Scientist: The target is a nucleotidyltransferase from Candidatus Jorgensenbacteria, possibly just one domain of it. Its sequence is: MLCQAYLIRIKNHWRVLKEVMAVEPTPINKDSAIQRFELTYELAWKSTKAYLLREKDVIAPTPRDSFLEAFRARIIKDNPGWIKMGRDRNITSHTYDENIADKVYENIKGYIVLFEELKNAIEK

The binder is a nanobody, numbered sequentially rather than by an antibody scheme. It starts as: QVQLQESGGGLVQAGGSLRLSCAASGNIDNIFETGWYRQAPGKEREFVASIYRSGITDYADSVKGRFTISRDNAKNTVYLQMNSLKPEDTAVYYCAVADYYRGSTSSGPDYWGQGTQVTVSS

A model of the two together, with the target as the first chain:
Amino acid sequence: MLCQAYLIRIKNHWRVLKEVMAVEPTPINKDSAIQRFELTYELAWKSTKAYLLREKDVIAPTPRDSFLEAFRARIIKDNPGWIKMGRDRNITSHTYDENIADKVYENIKGYIVLFEELKNAIEK
Amino acid sequence: QVQLQESGGGLVQAGGSLRLSCAASGNIDNIFETGWYRQAPGKEREFVASIYRSGITDYADSVKGRFTISRDNAKNTVYLQMNSLKPEDTAVYYCAVADYYRGSTSSGPDYWGQGTQVTVSS
């Protein structure tokens, strides 16, 4: 069951992300949090894609499509954070900049809440 | 376009060990995740383990502590070390790769190997 396999993994990494964000924000810990955010983001949109196909017979081939269709299907609420996290994910993959990393790190607290919303909705 | 070749399957007695290999070739620069899945006769394909580009790993509960996934970047090869094998581990094992974002209609991993049989006898 590929959709459920993604769900198990997103739940695990969402929990780890919360734990990493609770420790002192040293440079090493911030880098760890960003890596965990990137992983969780990839799993989130891929699990949403799988859920939409299985449960709604909807094809959502991109991260943007996955979250848009999830909103249309009332799986998640309309929240600008879904678009913002995609931008943060793309920025961290294209450049290494400590100022950008610090800004992304500060945004992760809000993204954890969105990942929880998604996780709970896919779980039912 | 990623080609995956599994190897290392075979017959082993319960309690034994096997090491599976998954060699990747083609356009491998965009790989997000390499994972192992297995399918026993009459059952659905299930997740076993994965390793992400970052080096972070995931395991199904049924294999935690017994299986270890690892990667040799120089050889573009991912390994699954399977210890303390049980008859319940008998299945065809598939290597699978998921890329970072691509405009894809697939709902799971983007590329699959052909599979390698693992049989664990009592």

What is the site like?

Colleague: It is mostly helical. The target's L39 and L43 offer a hydrophobic patch, with charged R9, E42, K46, K49 and R89 also at the site. All structures and binding effects here are computed, not observed.

Scientist: Does binding get worse or better with S54->M, in CDR2?

Colleague: Better, the prediction says. Serine only grazes the target's Q35, while the longer, nonpolar methionine rests against Q35 and L39, probably covering more of the hydrophobic patch. The binder's Y52 also gains a hydrogen bond to target R9. This becomes the current lead.

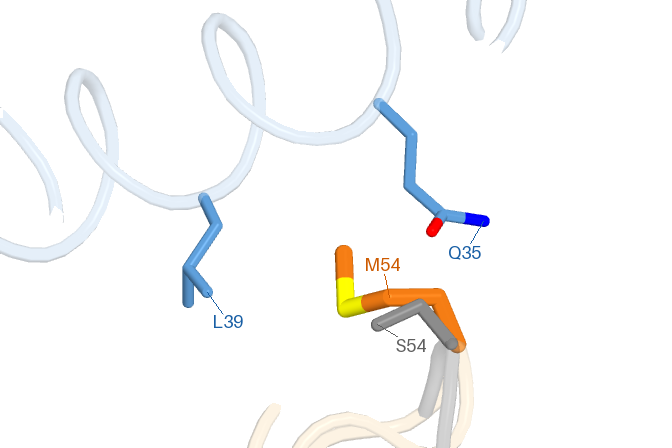
S54->M beside target Q35 and L39, with the old side chain gray, the new one orange and target residues blue. The close-ups each come from a single predicted structure, whose polar contacts are dashed; a bond that most other predictions lack is treated as absent in the text.

Scientist: Relative to the current lead, is Y100->N/P109->F, in CDR3, tighter or looser?

Colleague: Looser, as modelled. Tyrosine lies against the target's E42 and R89, with a backbone hydrogen bond to K46, whereas asparagine only hydrogen-bonds to R89. Proline brushes target L2 and Y6, but phenylalanine finds no lasting contact. The nanobody shifts, and its F32 and Y52 lose touch with target L43. Either mutation could be responsible.

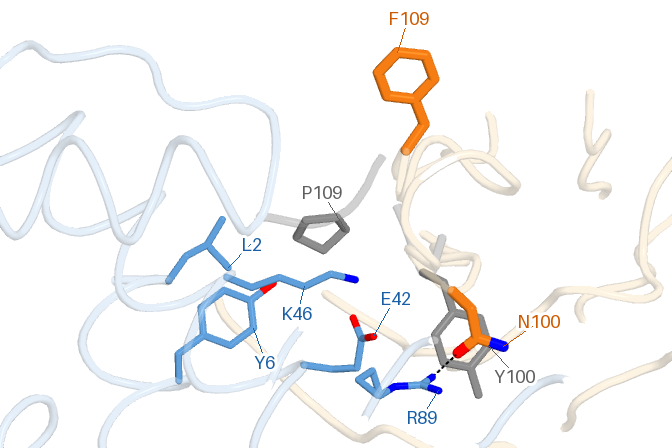
Y100->N/P109->F with target L2, Y6, E42, K46 and R89.

Scientist: I'm worried F32->Y, in CDR1, might wreck binding. Should I be?

Colleague: Yes, binding is predicted to worsen sharply. Phenylalanine nestles among the target's L39, E42, L43 and K46, and with tyrosine the nanobody cannot be placed reliably. The added hydroxyl may lack room or a hydrogen-bonding partner there.

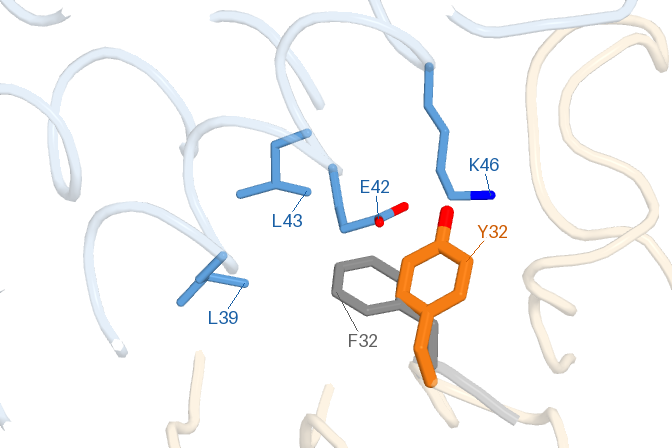
F32->Y superimposed on the lead, with target L39, E42, L43 and K46.

Scientist: Does Y101->E/S106->T/S107->E, all in CDR3, help or hurt?

Colleague: It most likely helps. Position 101 goes from leaning on the target's T62 and P63 to merely skimming that area. Threonine keeps serine's backbone hydrogen bond to target K49. At 107, glutamate retains target A50, trades L53 for L2 and hydrogen-bonds to the backbone of C3. The binder's G103 also gains a backbone-to-backbone bond with target P61. The loop may be better seated, though no single mutation can take credit. This is now the current lead.

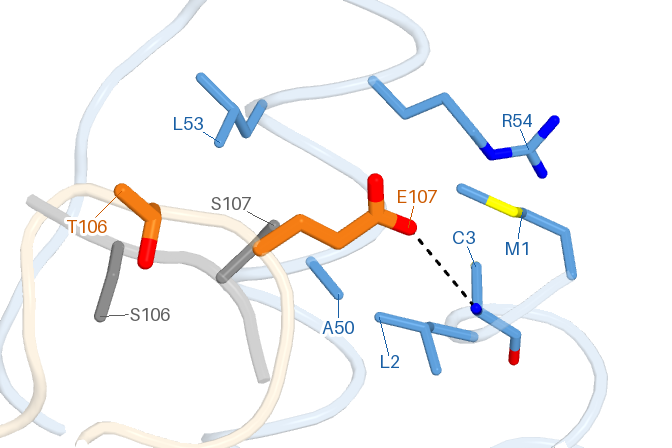
S106->T/S107->E with target L2, C3, A50 and L53.

Scientist: Is Y52->F, in CDR2, a tighter or a looser binder?

Colleague: Much looser in the prediction, with no dependable placement. Tyrosine sets its ring against the target's L39 and L43 while hydrogen-bonding to R9. Phenylalanine lacks only the hydroxyl, suggesting that this polar group matters.

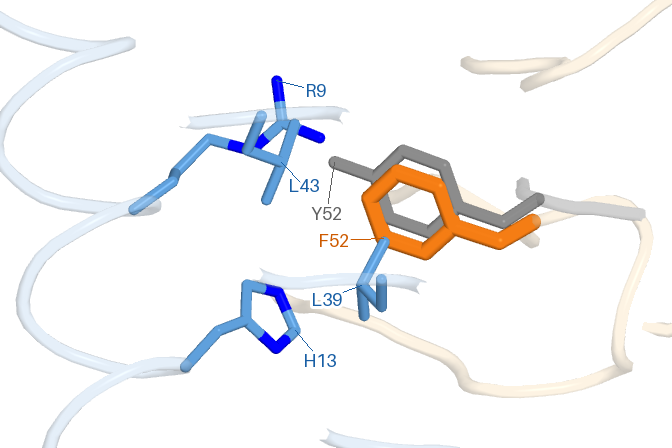
Y52->F with target R9, H13, L39 and L43.

Scientist: Should I worry about F32->I/Y100->F?

Colleague: Yes, a large loss is predicted, and the binding orientation becomes uncertain. Isoleucine replaces the flat ring beside the target's L39 and L43 with a branched shape, and phenylalanine removes a hydroxyl near target E42 and R89. Their effects cannot be separated.

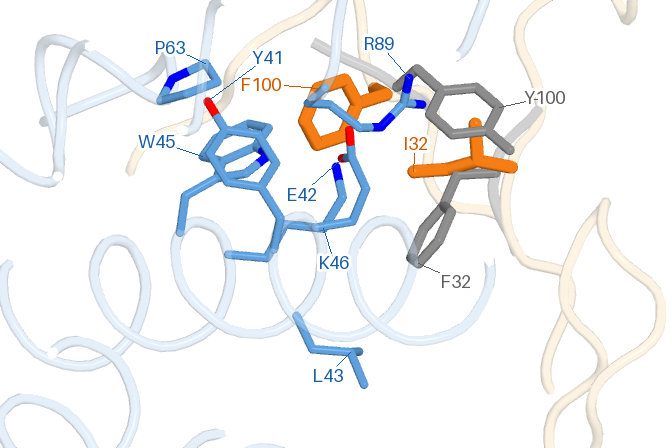
F32->I/Y100->F superimposed on the lead, with target E42, L43, K46 and R89.

Scientist: Is binding worse or better with Y100->R/T106->A?

Colleague: Better, most likely. Where tyrosine lies against the target's E42 and R89, arginine forms a salt bridge with E42 and hydrogen-bonds to S93. It keeps contact with R89 and adds a backbone hydrogen bond there, despite their like charges. Alanine gives up the backbone bond to target K49.

Elsewhere, the binder's D110 gains salt bridges to target K46 and K49, and its Y37 bonds to target R9. The binder's F32 loses target L43 and K46, and its E107 loses target A50. The new polar contacts plausibly outweigh these losses, and the pair is carried into the current lead.

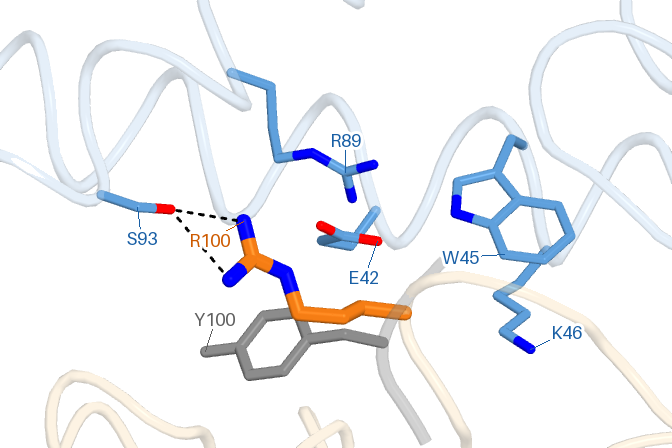
Y100->R with target E42, K46, R89 and S93.

Scientist: Against that lead, is E107->L/D110->Y tighter or looser?

Colleague: Far looser, as computed, and no trustworthy arrangement emerges. Leucine might suit the target's L2, which the glutamate touches, but tyrosine cannot replace aspartate's salt bridges to target K46 and K49. That lost charge pairing is a plausible cause.

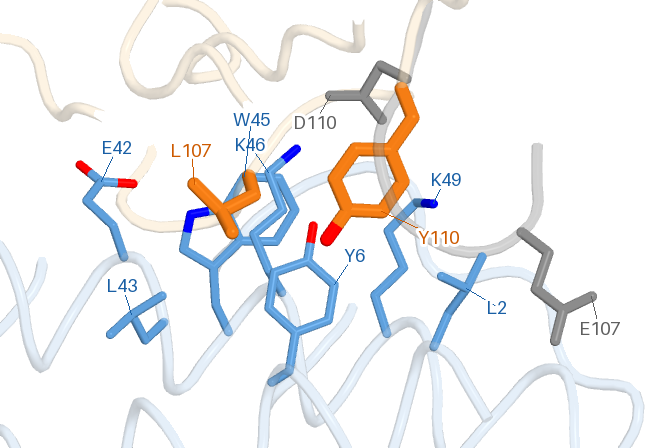
E107->L/D110->Y superimposed on the lead, with target L2, K46 and K49.

Scientist: Could F32->Y/E101->S/G108->E wreck binding?

Colleague: Yes, it is predicted to be much weaker, with no clear docking position. The binder's E101 only skims the target around W45 and P63, and its G108 around L2, Y6 and K49. Tyrosine at 32, beside target L39 and E42, is damaging alone in an earlier lead and may be enough here.

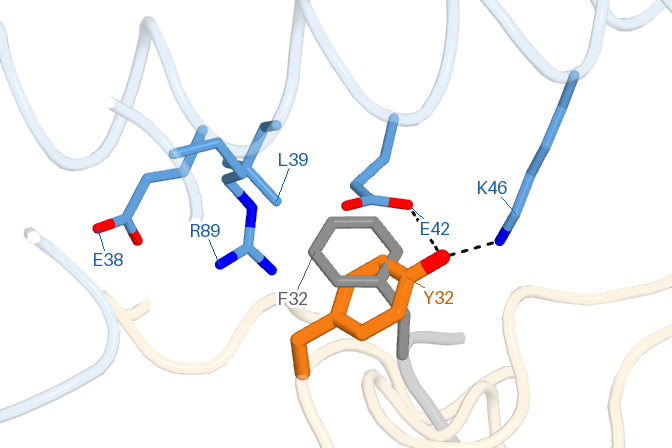
F32->Y with target E38, L39, E42 and K46.

Scientist: Which way does binding go with I56->N/P109->I/D110->F?

Colleague: Much worse, most likely, and the complex cannot be modelled with assurance. Polar asparagine replaces a CDR2 isoleucine lying along the target's R36 and L39. Losing proline, which just brushes target Y6, may loosen CDR3, and phenylalanine cannot form salt bridges with target K46 and K49. Any of these could contribute.

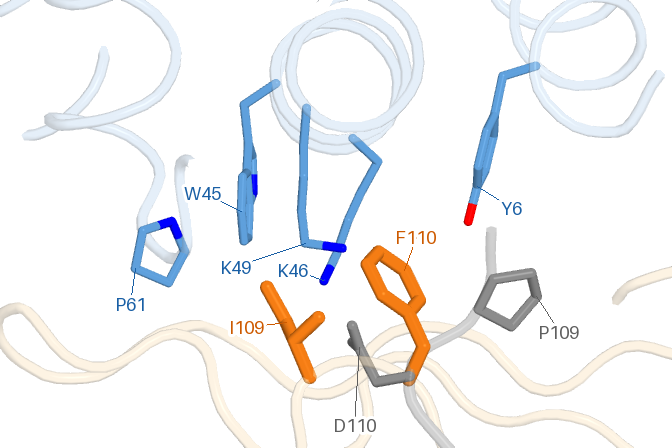
P109->I/D110->F superimposed on the lead, with target Y6, K46 and K49.

Scientist: Is E33->K/R100->G tighter or looser?

Colleague: Far looser by prediction, with the nanobody in a different orientation. In CDR1, glutamate's salt bridge to the target's R9 disappears, and lysine, which would be expected to repel R9, finds no stable partner. Glycine loses arginine's contacts with target E42, R89 and S93, making only a backbone bond to target S32. Losing both charge pairs probably unseats the binder.

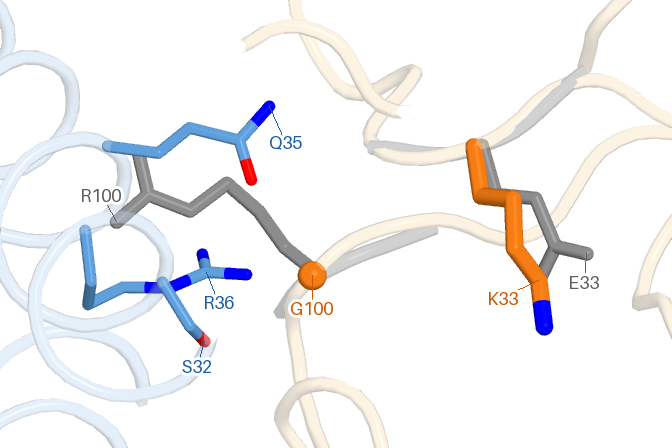
E33->K/R100->G with the two designs superimposed, showing target S32, Q35 and R36.

Scientist: Is F32->R/S50->Q/A106->N cause for concern?

Colleague: Yes, predicted binding drops steeply and the placement is unresolved. Arginine brings charge to the ring's spot by the target's L39. In CDR2, glutamine may be too long to preserve serine's hydrogen bond to target R9. Asparagine replaces an alanine that hardly reaches target K49. The blame cannot be divided.

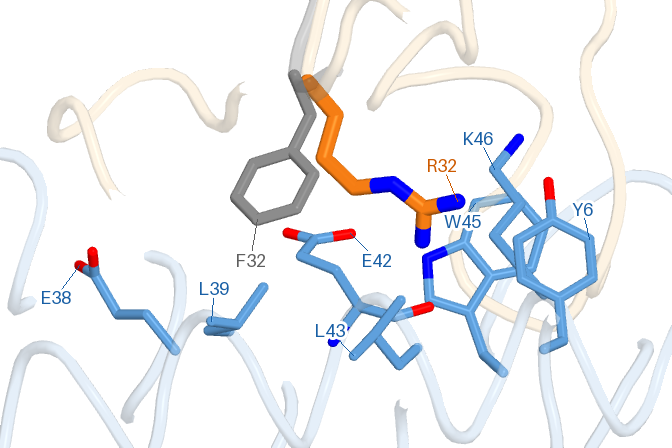
F32->R superimposed on the lead, with target L39, E42, L43 and K46.

Scientist: Does D58->N, in CDR2, make binding worse or better?

Colleague: Much worse, most likely, with no convincing fit. Aspartate sits against the target's R9 and H13 and hydrogen-bonds to H13. Asparagine is similar in size but neutral, so negative charge near R9, or having two hydrogen-bond-accepting oxygens, seems important.

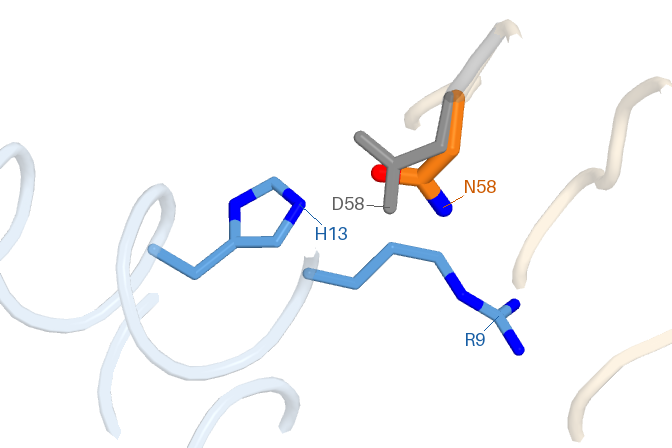
D58->N superimposed on the lead, with target R9 and H13.

Scientist: Compared with the current lead, is E101->Q/D110->E tighter or looser?

Colleague: Much looser in the model, which settles on no reliable position. Glutamine removes a charge that only lightly contacts the target's W45, P63, R89 and their neighbors. Glutamate at 110 keeps its charge, but its extra length may misalign it with target K46 and K49. The contacts don't readily explain so large a drop.

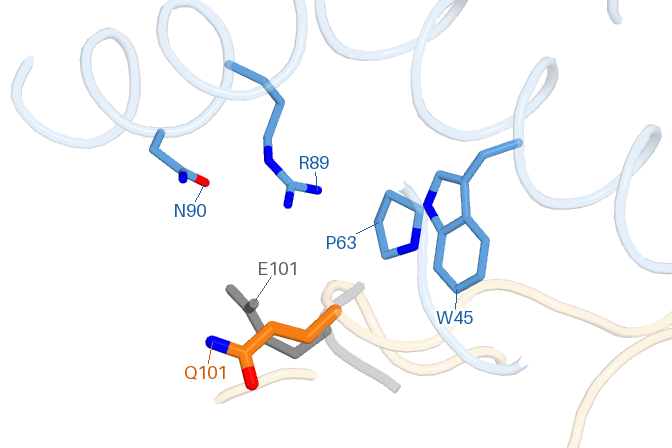
E101->Q superimposed on the lead, with target W45, P63, R89 and N90.

Scientist: I'm uneasy about I56->F/D99->G/D110->E. Should I be?

Colleague: Yes, binding is expected to weaken greatly. Phenylalanine keeps isoleucine's contacts with the target's R36 and L39 and adds Q35. However, glycine in CDR3 loses the backbone bond to target K46, and glutamate holds neither K46 nor K49. The nanobody shifts, breaking the bonds from its Y37, R100 and G103 to target R9, R89 and P61, respectively. CDR3 seems to lose its grip.

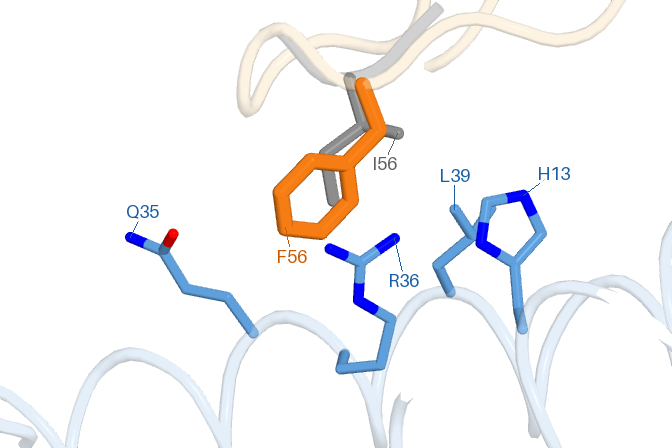
I56->F with target H13, Q35, R36 and L39.

Scientist: Is E33->Y/D58->H/A98->V worse or better for binding?

Colleague: Far worse, most likely, leaving the bound position in doubt. Tyrosine cannot keep the salt bridge to the target's R9, and histidine replaces the aspartate by R9 and H13. Valine adds bulk where a CDR3 alanine scarcely meets target K46. Removing both acids around R9 is a likely reason.

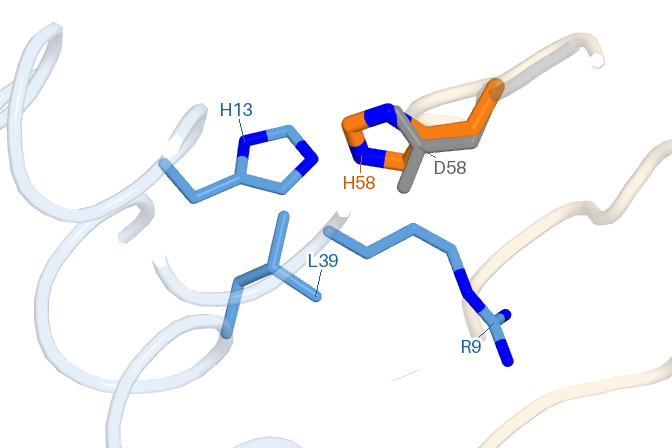
D58->H superimposed on the lead, with target R9, H13 and L39.

Scientist: Which design comes out best overall?

Colleague: The one carrying S54->M/Y100->R/Y101->E/S106->A/S107->E. It is predicted to bind far better than the start, with a confidently modelled interface. Its sequence is: QVQLQESGGGLVQAGGSLRLSCAASGNIDNIFETGWYRQAPGKEREFVASIYRMGITDYADSVKGRFTISRDNAKNTVYLQMNSLKPEDTAVYYCAVADRERGSTAEGPDYWGQGTQVTVSS

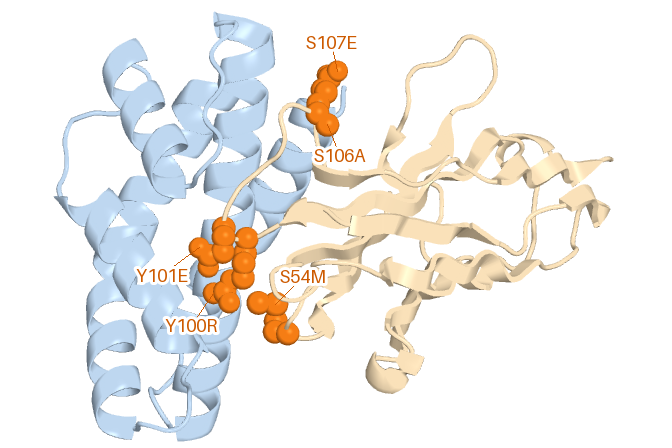
The final complex, with the target pale blue, the binder pale orange and side chains that differ from the start as orange spheres.

Scientist: So what does this target want from a binder?

Colleague: The predictions favor nonpolar cover over the target's L39, from the binder's F32, Y52, M54 and I56. Around target R9, they favor acids at binder positions 33 and 58 and hydroxyls at 37, 50 and 52. In CDR3, they favor arginine at 100 for target E42 and aspartate at 110 for target K46 and K49, with backbone bonds holding the loop down.

The firmest evidence comes from single mutations. It supports methionine at binder position 54 and argues against adding a hydroxyl at 32, removing the one at 52 or neutralizing 58. Replacing the binder's E33, R100 or D110 also looks risky, though those changes always come with others. Even conservative swaps can be costly in these predictions.